A binder for this site has to cover exposed aromatic rings without stranding the charged groups that lie among them. The target, a bacterial DUF4298 domain-containing protein, presents a mostly helical surface where tryptophan, phenylalanine and tyrosine sit beside glutamates and a lysine. The binder is an antibody Fv with a heavy chain (HC) and a light chain (LC). All structures and outcomes here are model-based predictions, and none has been tested experimentally.

Target sequence: MIDTVKAAPAMALSPQAGLLLTKIADTPDLETAMWKVLHDYTTLKIQQLSQQIKAFEQKWCMSFEEFAQRCEEGTLGQDPYAYEVESDFWEWEKAVTLLAHYEALRARWM

Starting Fv: VH: EVQLVQSGAEVKKPGESLKISCKASGYIFTLSYIGWVRQMPGKGLEWMGIIFPSIDSTRYSPSFQGQVTISADKSISTAYLQWSSLKASDTAMYYCARRTFDIPALDYWGQGTLVTVSS VL: DIQMTQSPSSLSASVGDRVTITCQASQDFRYSRNWYQQKPGKAPKLLIYDASNLHTGVPSRFSGSGSGTDFTLTISSLQPEDIATYYCQQETFRGRATFGQGTKVEIK

Backbone model:
């Protein structure tokens, strides 16, 4: 109910950017091209993030919530400070957060 | 422009409670972490903990677990550091700082909040 | 017990000198290795992240390198405005031993 566009920002596109958008979206209408690119980008990001999350779930055989809890409690079965665990922790949390972000954008604006 | 603006200096007595704030602007608050760093007078930097506001997830340094509470209010893009009962040894400068997904470091810092606890 | 040890703890150098600060971690929690500058009375400022990447707006005279438990910050030509305390940091998800003790840099 608070999704108004009364004070929405506006910007001018360079001719190069405008032309590229129409070529990518295969339409001469700039506004249609922009929304198609935004929609397709958002859809692709959601697909990529969902696949990444599934890969982590398969690798660790648990949800991110359980993984994070076991890291904190020291019950993961391996050193939670090892590079692999630290890297997976940050990347998995990033993926979960960005997925929720893009899903909310899609639901609200698209 | 990214900014972290902290609440003002505090003078307190032992046993009192305190909640200091860190208001963020210029970026999407829920897509970054806010960390808290203590600097005791004349000493170095100590990492206290971090919050991820999107899912209200906190992690504490073992030295600070159970000693402070880190929280956030997403609706006003503000993180908090809180004590239920201050000690004289809590006298220090406290900084908040942002950690993003893309830069694995504390890339922008608040100005600091000086907390003085004395009788 | 994880510790970050900087060398030296303080130094005094002339304008134009090459300055090197070394950080050694007691254990290899090598996810991210960072350098911060803190000028007197100011908040810390990120200089170098993930060993060698300059943060936005940091002068090119600053550089970082290293791998394993050892990493370094180099100032190729010390300037008067570089008077500060420099901290190394290794990021962990739990915050153990995340900052070195600091290196105070002064001009002769």
């Amino acid at each position: 109910m608070i999704d108004t566009v009364k004070a929405a920002p506006a910007m001018a596109l360079s001719p190069q950017a405008g032309l590229l958008l129409t070529k990518i979206a295969d339409t001469p209408d700039l506004e249609t091209a922009m929304w198609k690119v935004l929609h397709d980008y958002t859809t692709l990001k959601i697909q990529q993030l969902s696949q990444q999350i599934k890969a982590f779930e398969q690798k660790w055989c648990m949800s991110f919530e359980e993984f994070a809890q076991r890291c904190e409690e020291g019950t993961l079965g391996q050193d939670p400070y090892a590079y692999e665990v630290e890297s997976d922790f940050w990347e998995w949390e990033k993926a979960v957060t960005l997925l929720a972000h893009y899903e909310a954008l899609r639901a609200r604006w698209m | 422009e990214v900014q972290l603006v902290q609440s003002g200096a505090e003078v307190k007595k032992p046993g009192e409670s305190l909640k200091i704030s860190c208001k963020a602007s210029g970026y999407i608050f829920t897509l970054s972490y806010i960390g808290w760093v203590r600097q005791m007078p004349g000493k170095g930097l100590e990492w206290m903990g971090i919050i991820f506001p999107s899912i209200d997830s906190t992690r504490y340094s073992p030295s600070f677990q159970g000693q402070v509470t880190i929280s956030a209010d997403k609706s006003i893009s503000t993180a908090y550091l809180q004590w239920s009962s201050l000690k004289a040894s809590d006298t220090a400068m406290y900084y908040c700082a942002r950690r993003t997904f893309d830069i694995p470091a504390l890339d922008y810092w608040g100005q600091g909040t000086l907390v003085t606890v004395s009788s | 017990d994880i510790q970050m040890t900087q060398s030296p703890s303080s130094l005094s150098a002339s304008v134009g000198d090459r300055v090197t600060i070394t950080c050694q971690a007691s254990q290899d929690f090598r996810y991210s290795r960072n350098w911060y500058q803190q000028k007197p009375g100011k908040a810390p400022k990120l200089l170098i992240y993930d060993a060698s990447n300059l943060h936005t707006g940091v002068p090119s005279r600053f550089s970082g390198s290293g791998s394993g438990t050892d990493f370094t910050l180099t100032i190729s030509s010390l300037q008067p405005e570089d008077i500060a305390t420099y901290y190394c940091q290794q990021e962990t998800f739990r915050g153990r031993a995340t900052f070195g003790q600091g290196t105070k840099v002064e001009i002769k």

Numbering is sequential along each chain. Binder residues carry HC or LC, and unprefixed residues belong to the target. At the start, HC Tyr33, HC Arg99, LC Tyr31 and LC Phe93 surround Trp90. HC Phe52 and HC Phe101 rest against Thr97, HC Asp102 forms a salt bridge with Lys94, and HC Leu31 meets His101. Each design is built on the incumbent, the best design so far, and compared with it.

The first design makes HC F52W in CDR-H2, and predicted binding is reduced. Tryptophan keeps the phenylalanine's contacts with Glu93 and Thr97 and adds a hydrogen bond to Thr97, but LC Tyr31 loses touch with Tyr83. The larger ring may be hard to accommodate without disturbing the fit elsewhere.

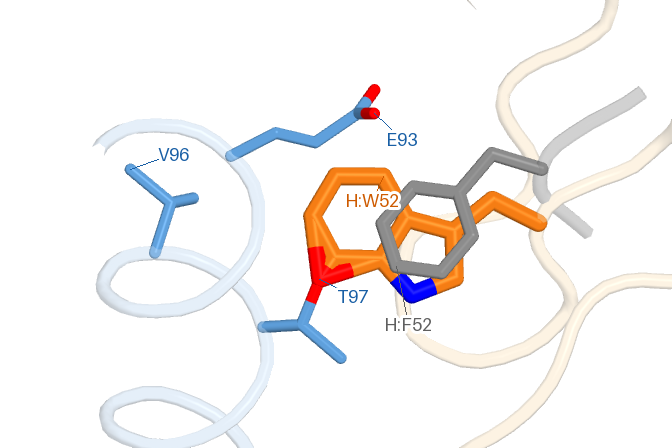
HC F52W beside Glu93, Val96 and Thr97, with the old side chain gray, the new one orange and target residues blue, as in all close-ups. Each close-up shows one of several predicted models, with close polar atoms joined by dashes; the text goes by what most predictions agree on, which may be fewer bonds.

Combining HC Y33V, HC R59K, LC F93V and LC R96Q greatly reduces predicted binding. No reliable pose emerges. In the incumbent, the two arginines only graze the target, whereas HC Tyr33 and LC Phe93 both press on Trp90. Shrinking both rings to valine is the likeliest cause, though the four mutations cannot be separated.

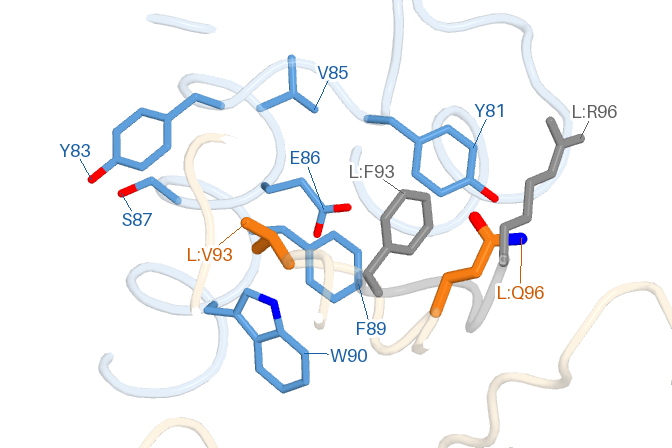
LC F93V and LC R96Q, laid onto the earlier design's pose, near Tyr81, Glu86, Phe89 and Trp90.

With HC L31I, HC S57V, LC F93L and LC R96S, predicted binding is reduced. HC Ile31 adds Leu98 to its His101 contact, while HC Val57 and LC Ser96 find no lasting partner. LC Leu93 lies against Glu86, Phe89 and Trp90, giving up the phenylalanine's hold on Cys71 and Tyr81 and its backbone hydrogen bond to Glu86. The pose shifts and HC Phe52 leaves Glu93, so the cost may be spread across the interface.

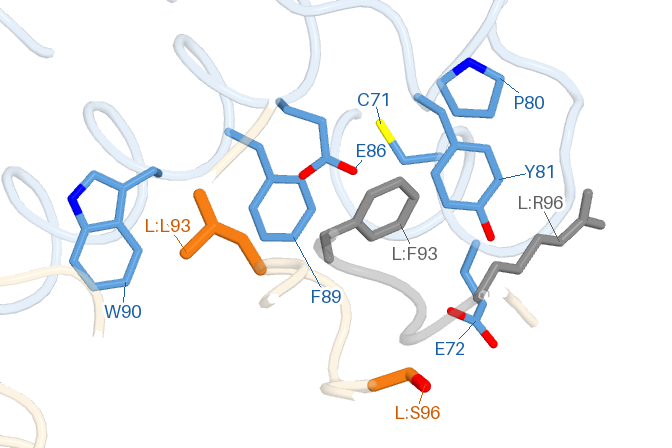
LC F93L and LC R96S with Cys71, Tyr81, Glu86, Phe89 and Trp90.

HC Y33L, alone in CDR-H1, also reduces predicted binding. Leucine still touches Trp90 but loses both the packing and the hydrogen bond with Glu93, and HC Phe101 trades Thr97 for Trp90. Tyrosine probably suits this spot because it offers a ring to the tryptophan and a hydroxyl to the neighbouring carboxylate.

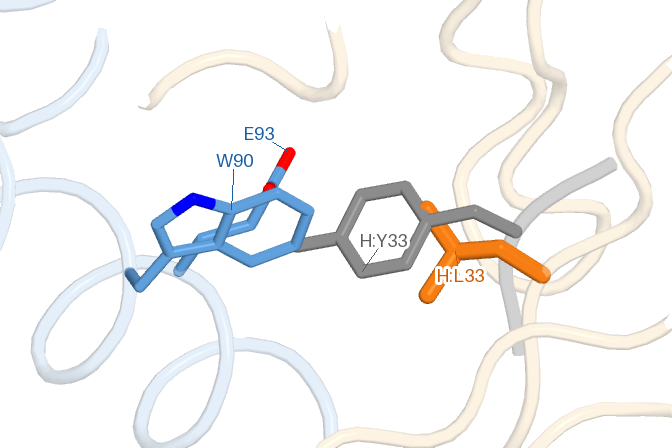
HC Y33L next to Trp90 and Glu93.

Next comes HC F52Y, for which predicted binding is reduced. Its pose is too uncertain to show what becomes of the contacts with Glu93 and Thr97. Taken with the tryptophan design, it suggests little room for anything larger than phenylalanine.

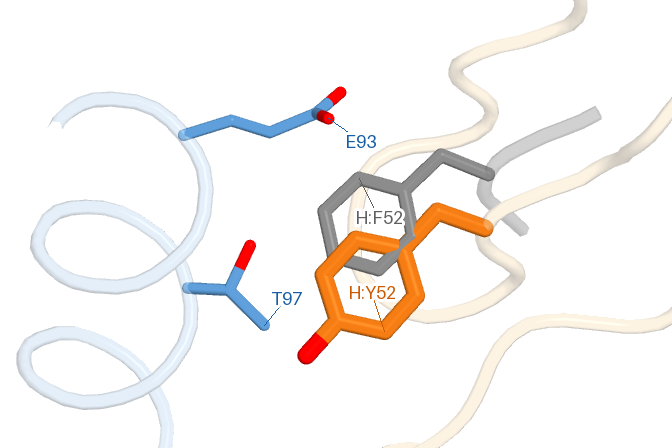
HC F52Y with Glu93 and Thr97.

Pairing HC S54T with HC F101G leaves predicted binding sharply reduced. Again, no pose can be trusted. HC Ser54 only brushes Thr97 in the incumbent, while HC Phe101 in CDR-H3 covers Lys94, Thr97 and Leu98. Glycine removes that cover and may loosen the loop, making it the stronger suspect of the two.

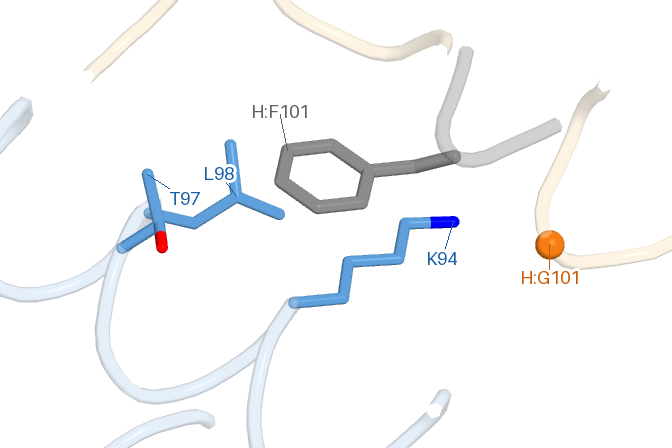
HC F101G alongside Lys94, Thr97 and Leu98.

For HC L31H, predicted binding is reduced. Histidine meets His101 just as leucine does, and LC Arg94 even gains a hydrogen bond to the backbone of Ala68. These contacts do not explain the loss.

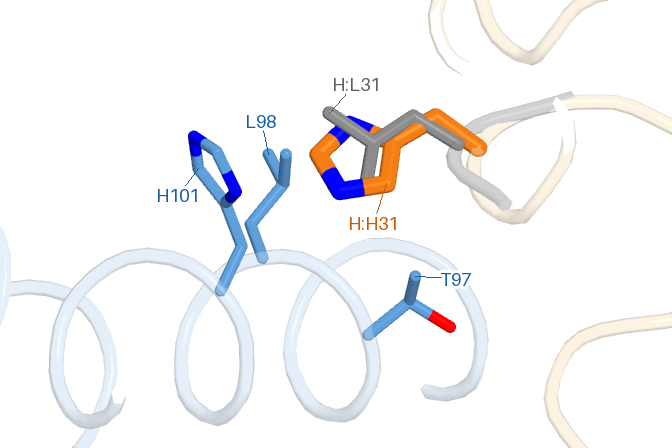
HC L31H near Thr97, Leu98 and His101.

HC F52N improves predicted binding, and this design becomes the incumbent. Asparagine gives up the ring's packing on Glu93 and Thr97 for a hydrogen bond to Thr97, while HC Ile28 comes into contact with His101. Tryptophan also bonds to Thr97, so the bond alone cannot be the explanation. The advantage probably lies in supplying a polar partner without the bulk.

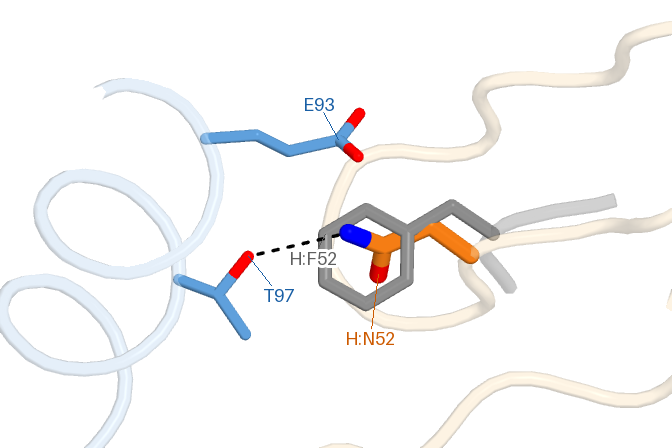
HC F52N facing Glu93 and Thr97.

The following design carries HC R59W, HC F101Y, LC Y31W and LC F93Y, and its predicted binding is reduced. Several contacts grow: HC Tyr101 hydrogen-bonds to Thr97, LC Tyr93 bonds to the backbone of Cys71, and LC Trp31 spreads over Tyr83, Glu86, Ser87 and Trp90. However, HC Arg59, which in the new incumbent lies against Phe89 and forms a salt bridge with Glu93, becomes a tryptophan that hardly reaches the target. Losing that charge pair may outweigh the added contacts.

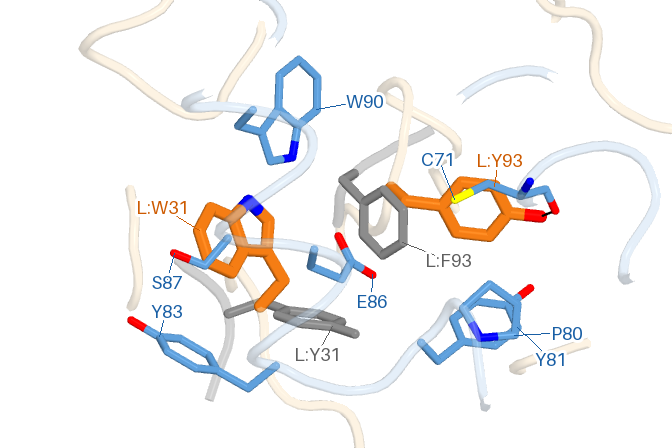
LC F93Y and LC Y31W among Cys71, Tyr81, Tyr83, Glu86 and Trp90.

HC S54Q with LC Y31H gives improved predicted binding, and both mutations are carried forward. Glutamine settles against Thr97 and Ala100, which serine only skims, and histidine likewise firms up a marginal contact with Glu86. LC Arg94 gains a salt bridge to Glu86, while LC Phe93 releases Pro80 and Glu86, including its backbone hydrogen bond. A closer fit in either loop could account for the gain.

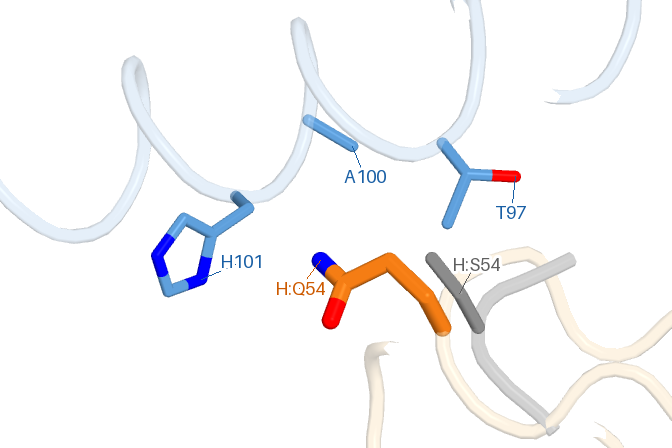
HC S54Q beside Thr97, Ala100 and His101.

When HC Q54F is introduced, predicted binding is reduced. Phenylalanine touches the same Thr97 and Ala100 as glutamine, but LC Arg96 loses its salt bridge to Glu72. The rigid ring reaches no new partner and may nudge the Fv into a less favorable position.

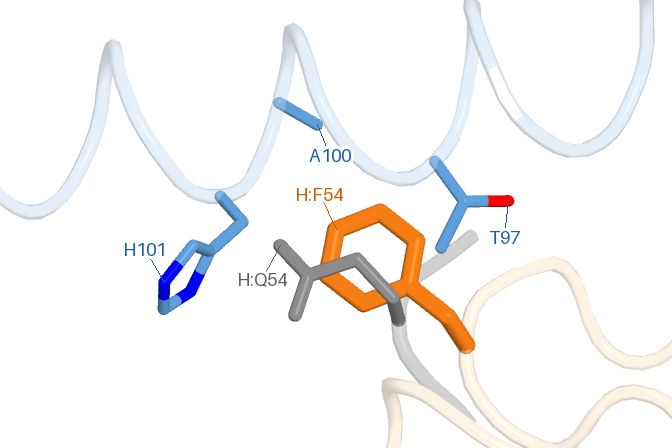
HC Q54F with Thr97, Ala100 and His101.

HC I55F together with LC H31K leaves predicted binding essentially unchanged, so the incumbent stays. HC Phe55 exchanges the isoleucine's Glu93 contact for Val96, Thr97 and Ala100, and HC Phe101 picks up Glu93. LC Lys31 rests on Glu86 as histidine does, without forming a salt bridge. The mutations may each be neutral, or their effects may cancel.

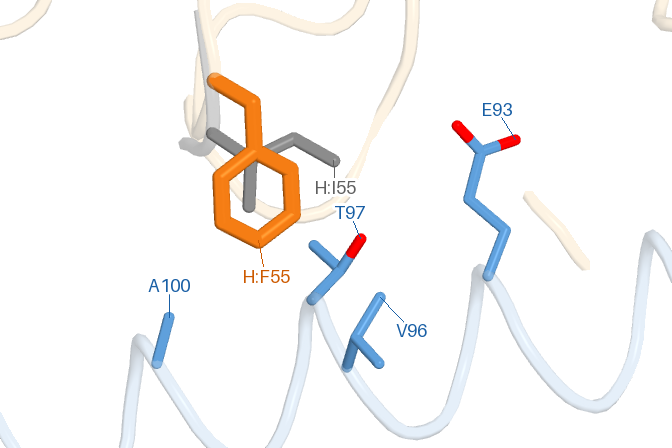
HC I55F near Glu93, Val96, Thr97 and Ala100.

A design with HC I55E, HC R59Y, HC F101M and LC R94K shows greatly reduced predicted binding. HC Tyr59 loses the arginine's Phe89 contact and Glu93 salt bridge, and HC Glu55 puts a carboxylate against nonpolar Val96. HC Met101 keeps Lys94 and Thr97 and adds Leu98. LC Lys94 pairs with Glu72 instead of Glu86 and bonds to the Ala68 backbone, while neighbouring LC residues gain contacts with Glu86, Tyr81 and Cys71. Removing a positive charge and adding a negative one near Glu93 is a plausible, though unisolated, cause.

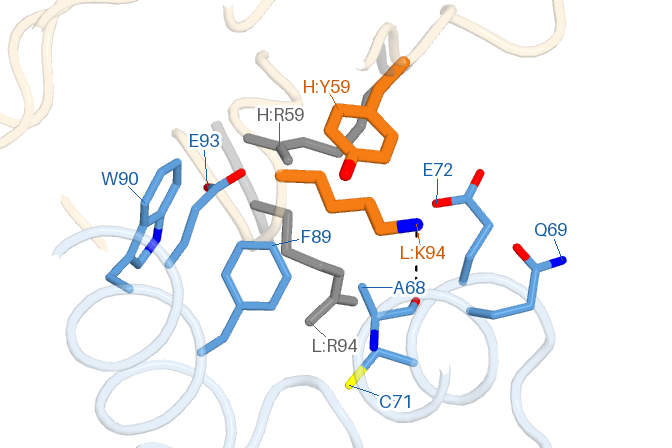
LC R94K and HC R59Y with Ala68, Glu72, Phe89 and Glu93.

Predicted binding is about unchanged with HC I28P and HC F101W, and neither is kept. Proline drops the isoleucine's His101 contact, while tryptophan adds Trp90 to Lys94 and Thr97. Elsewhere, LC Phe93 regains Pro80, HC Leu31 leaves Leu98, and the salt bridge from LC Arg94 to Glu86 breaks. Gains and losses appear to balance.

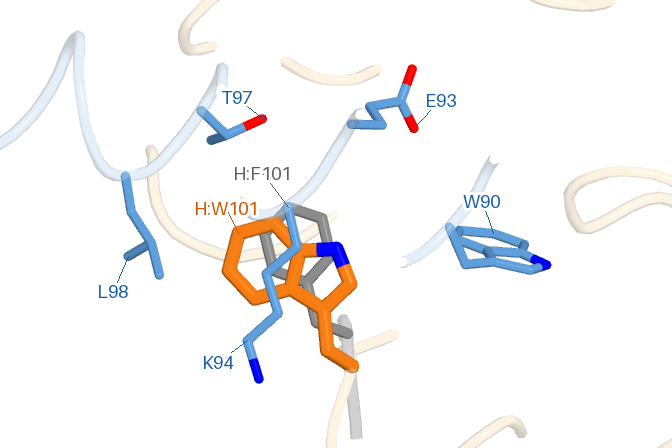
HC F101W against Trp90, Lys94, Thr97 and Leu98.

With HC T30E, HC Q54I, HC I55L and LC R96H, predicted binding is improved, and all four enter the incumbent. HC Ile54 keeps Thr97 and trades Ala100 for His101, and HC Leu55 moves from Glu93 to Val96 and Thr97. Neither HC Glu30 nor LC His96 holds a steady contact, so the old LC Arg96 salt bridge to Glu72 is gone. LC Arg94 leaves Cys71 and Glu86 and now pairs with Glu72. HC Phe101 gains Leu98 as HC Leu31 loses it, LC Ile2 reaches Tyr81, and LC Phe93 reaches Cys71. Aliphatic packing around Thr97 is an appealing explanation, but no single mutation can claim the credit.

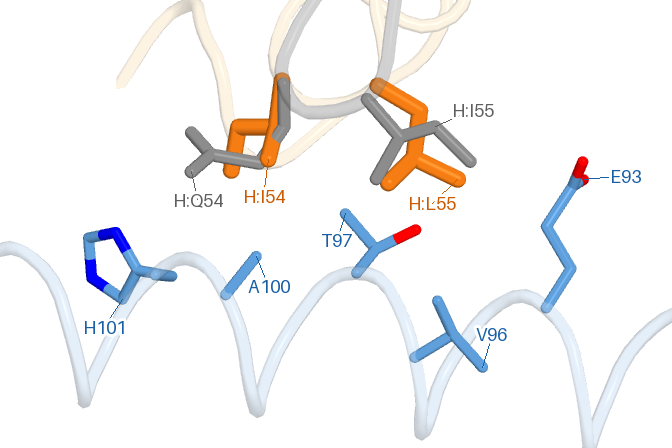
HC Q54I and HC I55L along Glu93, Val96, Thr97, Ala100 and His101.

This incumbent is the best design overall, with a confidently modelled interface and predicted binding greatly improved over the start. Its net changes are HC T30E, HC F52N, HC S54I, HC I55L, LC Y31H and LC R96H.

Final Fv: VH: EVQLVQSGAEVKKPGESLKISCKASGYIFELSYIGWVRQMPGKGLEWMGIINPILDSTRYSPSFQGQVTISADKSISTAYLQWSSLKASDTAMYYCARRTFDIPALDYWGQGTLVTVSS VL: DIQMTQSPSSLSASVGDRVTITCQASQDFRHSRNWYQQKPGKAPKLLIYDASNLHTGVPSRFSGSGSGTDFTLTISSLQPEDIATYYCQQETFRGHATFGQGTKVEIK

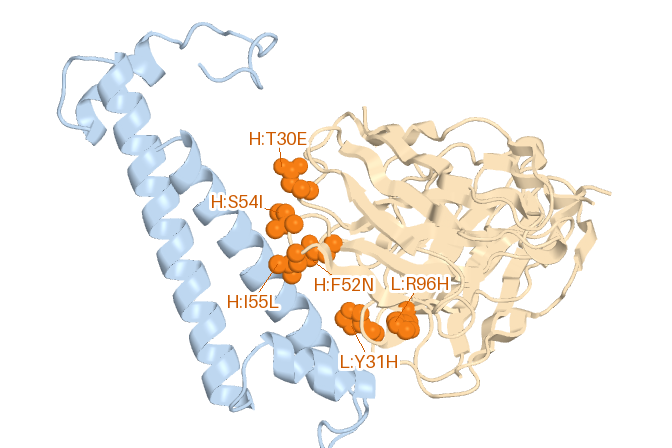
The final complex, with the target pale blue, the binder pale orange and side chains that differ from the start as orange spheres.

For this target, the predictions favor aromatic anchors supported by well-placed charges. HC Tyr33 serves both Trp90 and Glu93, with HC Arg99 also against Trp90. HC position 101 appears to need a large hydrophobic side chain over Lys94, Thr97 and Leu98, and LC Phe93 covers the patch from Cys71 to Tyr81. HC Arg59, HC Asp102 and LC Arg94 supply opposite charges to Glu93, Lys94 and Glu72, respectively, while LC His31 rests on Glu86.

Along the stretch from Val96 to His101, the predictions favor a compact hydrogen-bonding residue at HC position 52 and aliphatic side chains at HC positions 31, 54 and 55. Single mutations argue against large rings at HC positions 52 and 54, histidine at HC position 31 and leucine in place of HC Tyr33. Combined mutations warn, less conclusively, against shrinking HC Phe101 or LC Phe93, replacing HC Arg59, or putting an acid at HC position 55. Extra contacts alone are a poor guide, since several designs gain them while predicted binding is reduced.